Designing a nanobody against Csm2

A glycine on a target helix offers no side chain, so aromatic rings of the starting nanobody lie close against its backbone. The target is the CRISPR system Cms protein Csm2 from Epsilonproteobacteria. All structures here are computed, and every gain or loss in binding is a prediction that no experiment has checked.

Target: MIVLNLKEDKELLNETAKEWAEKIKRTKKTQVRNFYDKVLELEEKIKKEDFDDVLPFIKMLNSKVAYAVNRRVASREFQEMIESCIKQIDTKEKFNTFKLFFEAVIGFYKGE

Starting nanobody: EVQLVESGGGLVQAGGSLRLSCVASGITLENNYLAWYRQPPGNERDWVATIEDDIIAYADSVKGRFTVSRDNAKNTLYLQMNSLEPEDTATYYCWDARSWIWGQGTLVTVSS

Numbering is sequential along each chain, with no antibody scheme, and all changes are in the binder.

Mutant 1. With A97L, the complex is predicted to form far less readily than with the starting design. The CDR3 alanine rests against the target's E103, whereas the leucine mutant cannot be placed reliably. The larger side chain may lack room.

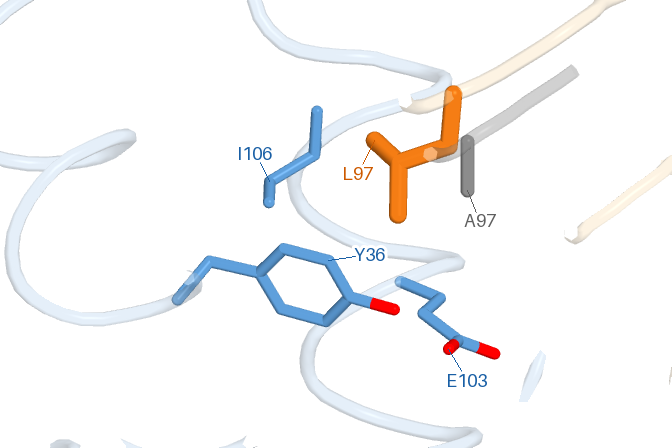
A97L beside target Y36, E103 and I106, with the old side chain gray, the new one orange and target residues blue. In every panel, a dashed line is a polar contact in that particular model; the description keeps to bonds found in a majority of the models.

Mutant 2. The modelled interface after A97H is much less stable. Histidine could in principle hydrogen-bond to the target's E103, but no dependable binding arrangement emerges, again suggesting a problem of size.

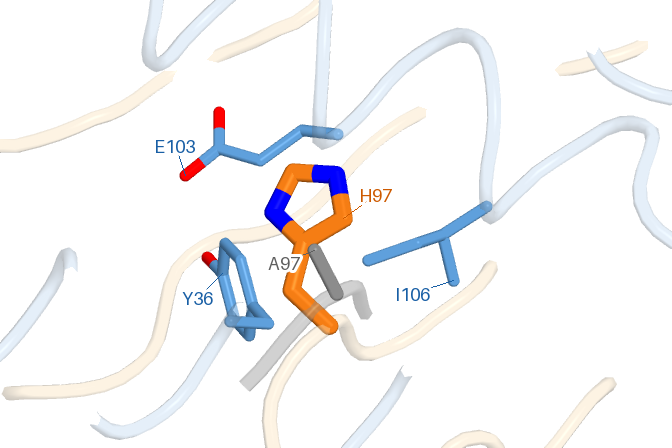
A97H with target Y36, E103 and I106.

Mutant 3. S99N is predicted to enhance affinity. Both serine and asparagine at this CDR3 position only graze the target's R33, so the contacts do not explain the gain. The change is carried forward.

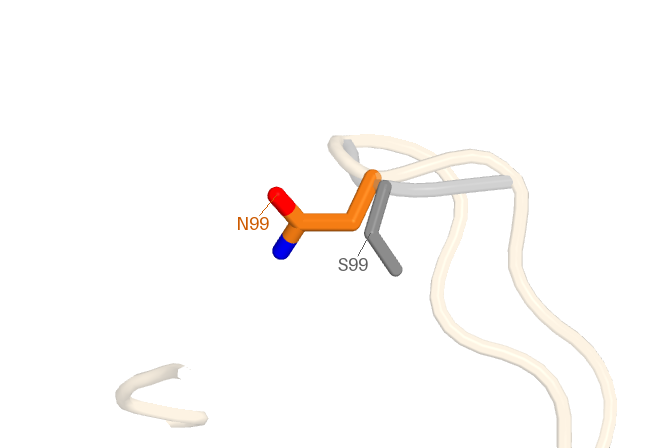
S99N, with no target residue near enough to draw.

Mutant 4. Predicted binding by A97V falls far behind that of the best design so far. Valine keeps the contact with target E103 and adds Y36 and I106, but binder Y33, E52 and I55 all lose target L100. Backbone hydrogen bonds appear elsewhere, suggesting that the extra bulk shifts the whole nanobody.

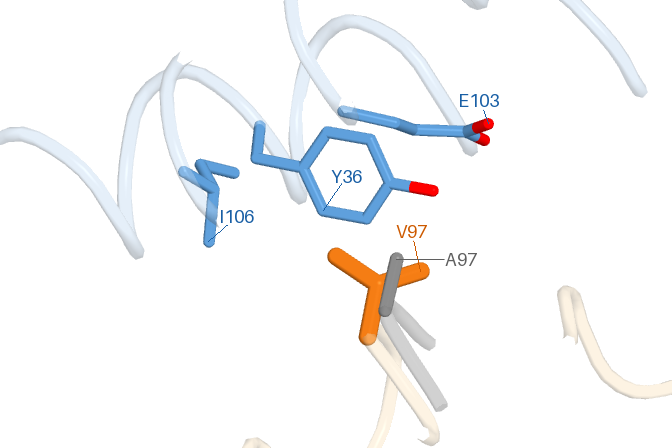
A97V among target Y36, E103 and I106.

Mutant 5. A97W is expected to be a much weaker binder. Replacing the methyl group beside target E103 with an indole leaves no trustworthy model of the complex, consistent with a cramped site.

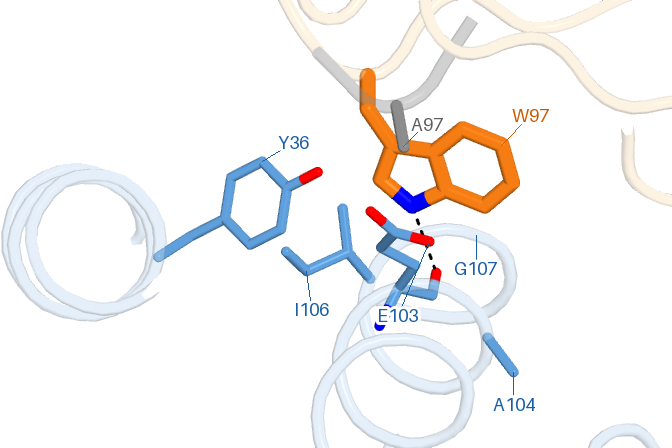
A97W with target Y36, E103, A104, I106 and G107.

Mutant 6. W100Y is, by prediction, probably a far worse binder. The CDR3 tryptophan spreads over target V32 and I106 and against K29 and R33, whose long side chains can also pack on a ring. Tyrosine yields no reliable placement, so aromatic character alone seems insufficient.

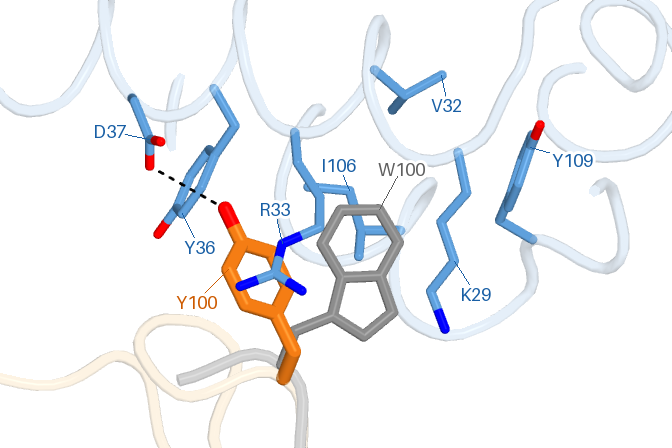
W100Y with target K29, V32, R33, I106 and Y109.

Mutant 7. With W95L, the modelled complex forms much less readily. This CDR3 tryptophan covers target E103, I106 and G107, while leucine just brushes G107. Binder Y37 gains a hydrogen bond to the backbone of target A104, but binder E44 loses its salt bridge to target K18. A broad, flat ring probably suits the surface around the glycine better.

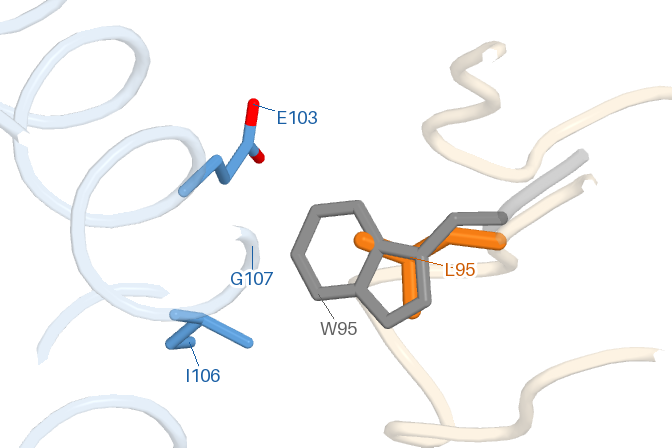
W95L against target E103, I106 and G107.

Mutant 8. The interface after E52K is predicted to be more stable. The CDR2 glutamate pairs with target K99 but sits near the acidic E43 and E103. Lysine keeps the packing on target L100 and trades those repulsions for one with K99. That exchange apparently outweighs the lost pairing and a few contacts lost elsewhere. E52K joins S99N.

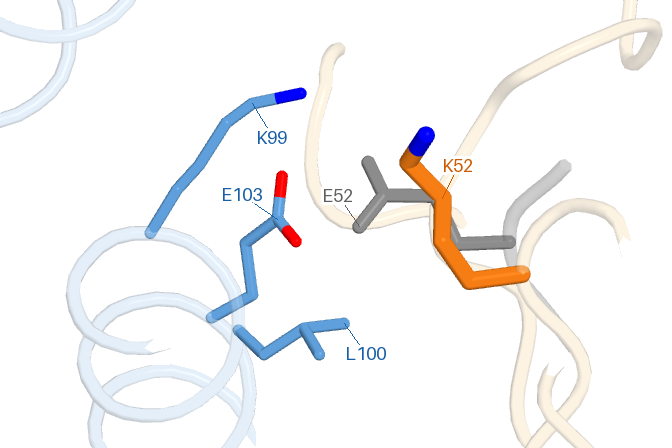
E52K near target K99, L100 and E103.

Mutant 9. Y33D+A57Y is computed to enhance affinity greatly. In CDR1, tyrosine packs on target L100, E103 and A104; aspartate keeps only E103, despite their like charges, and forms a salt bridge with K99. In CDR2, an alanine without steady contact becomes a tyrosine lying on the target's hydrophobic L6 and L100. Framework contacts with target L13 and K18 also appear. Neither change is tested alone, so the credit belongs to the pair, and both are kept.

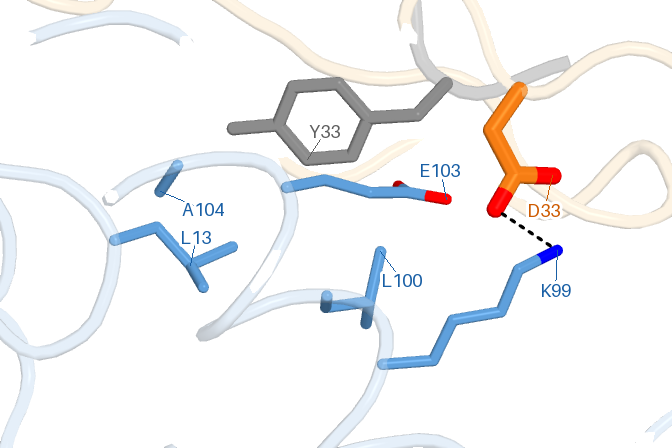
Y33D with target K99, L100, E103 and A104.

Mutant 10. Predicted binding by D33A trails that of the best design so far by a wide margin. Alanine gives up the salt bridge to target K99 and scarcely reaches E103, while binder K52 loses target N96. The bridge seems worth more than the relief of repulsion from E103.

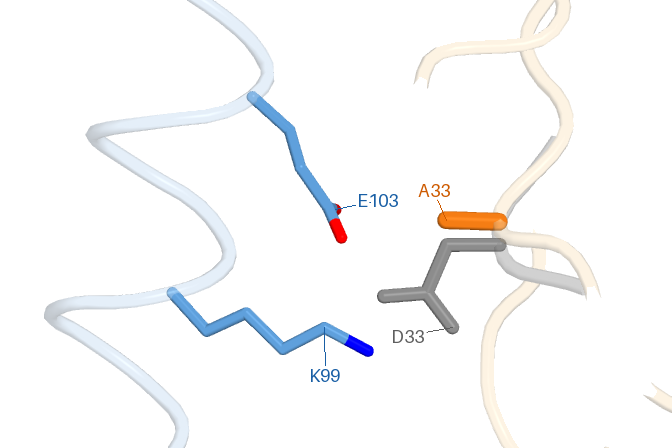
D33A beside target K99 and E103.

Mutant 11. T50E is expected to bind much more weakly. The CDR2 threonine makes only glancing contact with target L100, and the glutamate mutant has no reliable placement. A longer, charged side chain may be hard to accommodate beside this hydrophobic surface.

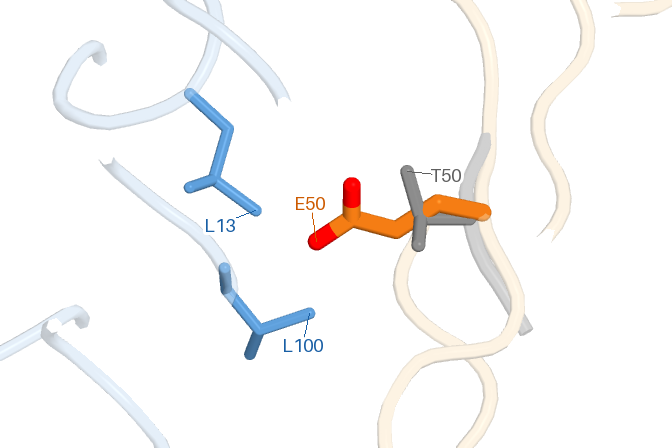
T50E laid onto the earlier design's pose, with target L13 and L100.

Mutant 12. The prediction for D33G is that it is probably a far worse binder. Like alanine, glycine cannot pair with target K99 and hardly meets E103. No other contact changes, which strengthens the case for the aspartate itself.

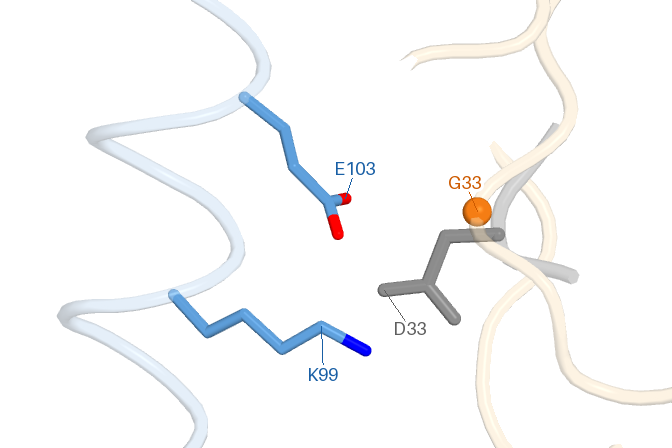
D33G beside target K99 and E103.

Mutant 13. With D33H+A97W, the complex is predicted to form far less readily. The pair removes the binder's partner for target K99 and puts a large ring where alanine now touches target Y36 and E103. No dependable complex results. A97W was already damaging alone, so little can be inferred about histidine.

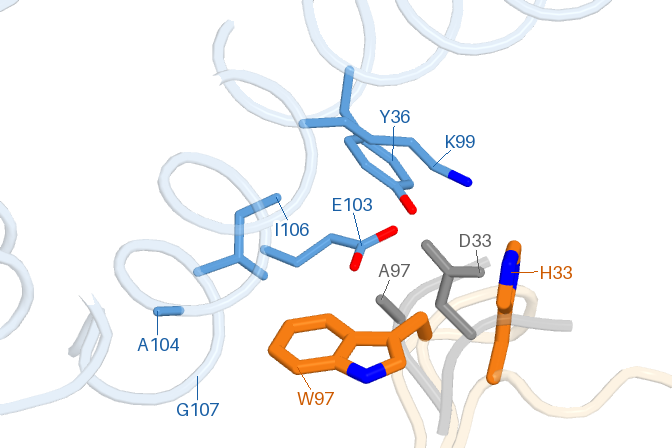
D33H+A97W with target Y36, K99, E103 and I106.

Mutant 14. The modelled interface after D33P+Y57N is much less stable. Proline packs on target E103 but cannot bridge to K99, and asparagine only skims L6 and L100, which tyrosine covered. Binder K52 also loses its packing, while binder D53 finds a salt bridge with target K47. The cost cannot be divided between the changes.

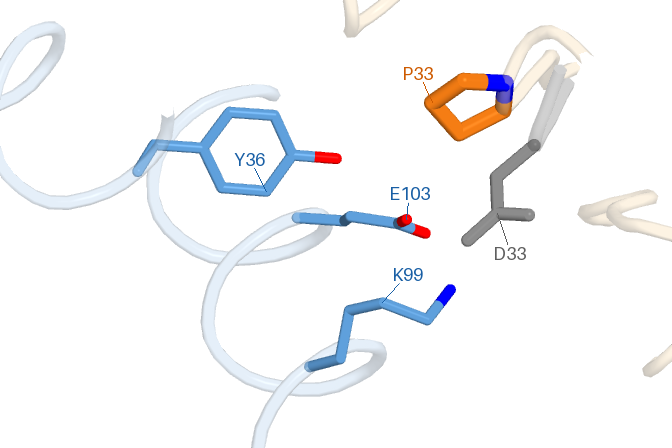
D33P with target Y36, K99 and E103.

Mutant 15. K52L is predicted to lower affinity sharply. In the best design so far, this lysine now forms a salt bridge with target E43 and packs on N96 and L100. Leucine retains only L100. Since glutamate also does worse than lysine, the positive charge probably matters.

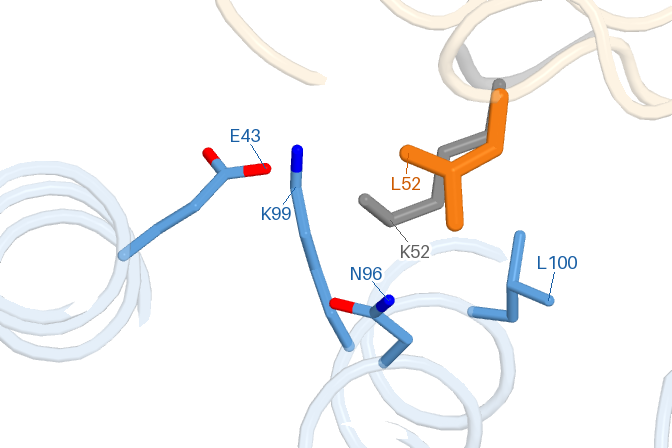
K52L among target E43, N96, K99 and L100.

Mutant 16. Predicted binding by A97S resembles that of the best design so far. Serine preserves the packing on target Y36 and E103 and adds a hydrogen bond to Y36, with no clear benefit. Its tolerance fits a site that accepts small side chains. Alanine stays.

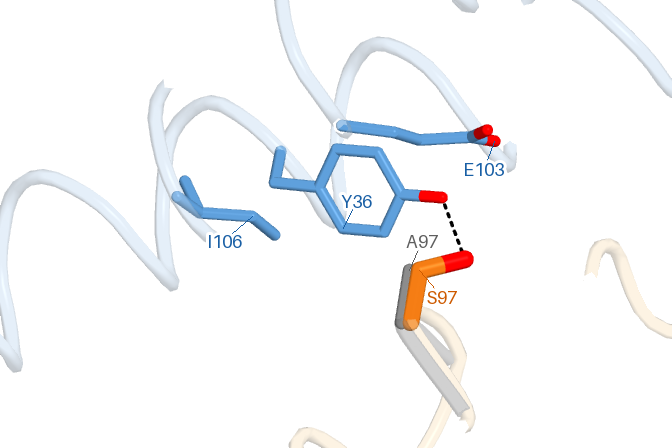
A97S with target Y36, E103 and I106.

Mutant 17. W100K is expected to be a weaker binder. Lysine still lies along target R33 and gains a salt bridge with D37, but abandons K29, V32, I106 and Y109. The new charge pair apparently cannot replace the indole's broad coverage.

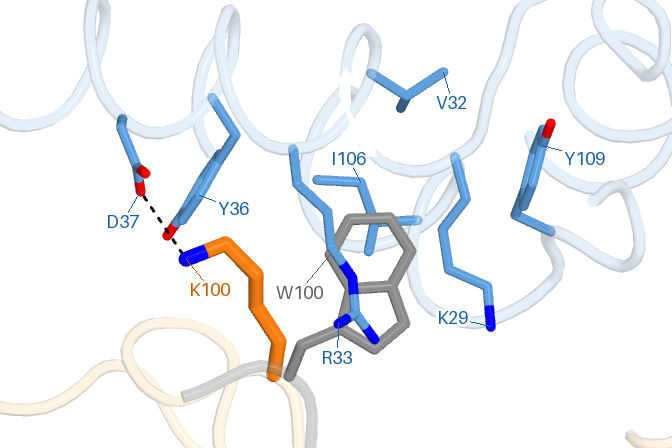
W100K with target K29, V32, R33, D37, I106 and Y109.

Mutant 18. T50M is, by prediction, probably a worse binder. Methionine packs on target L100 and A104, where threonine hardly makes contact, but binder K52 loses target N96. As with glutamate, the longer side chain may crowd the site.

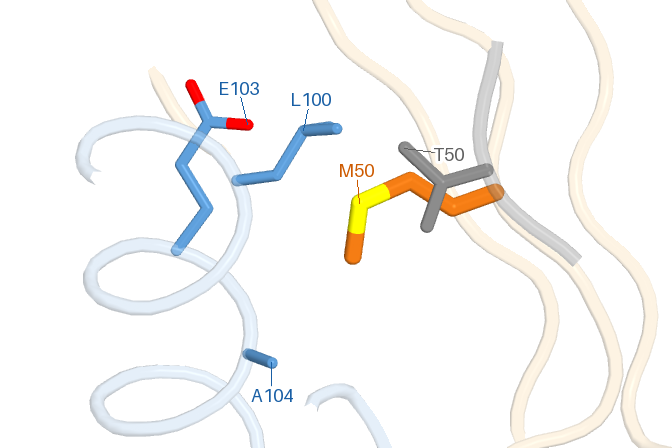
T50M against target L100, E103 and A104.

The best design overall is mutant 9, carrying Y33D+E52K+A57Y+S99N. It is predicted to bind far better than the start, with a confidently modelled interface.

Final nanobody: EVQLVESGGGLVQAGGSLRLSCVASGITLENNDLAWYRQPPGNERDWVATIKDDIIYYADSVKGRFTVSRDNAKNTLYLQMNSLEPEDTATYYCWDARNWIWGQGTLVTVSS

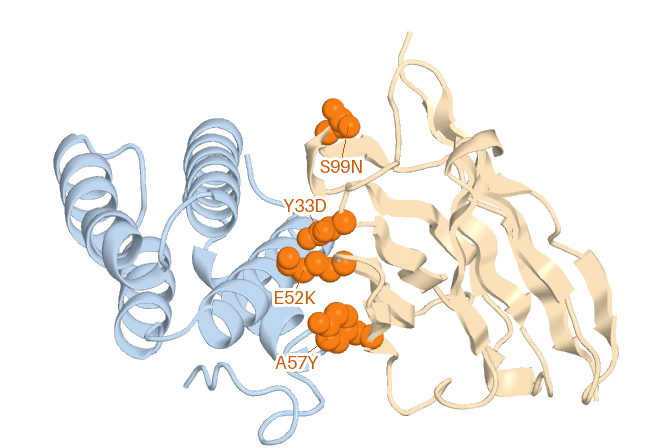
The whole final complex, with the target pale blue, the binder pale orange and side chains that differ from the start as orange spheres.

For this target, the predictions favor broad aromatic coverage: binder W95 over target I106 and G107, and binder W100 over the patch around V32 and R33. Binder Y57 on target L6 and L100 also looks useful, though it is never changed alone. The framework's Y37, W47 and W102, all untested, extend the packing across target L13, G107 and F108.

The predictions also favor matched charges, with binder D33 facing target K99 and binder K52 facing target E43. Binder position 97 does best with alanine or serine, position 50 with threonine, and position 99 with asparagine, for reasons the contacts leave open. They argue against bulk at 97, longer side chains at 50, removing the charge at 33 or 52, and replacing W95 or W100, even when the replacement makes a new contact.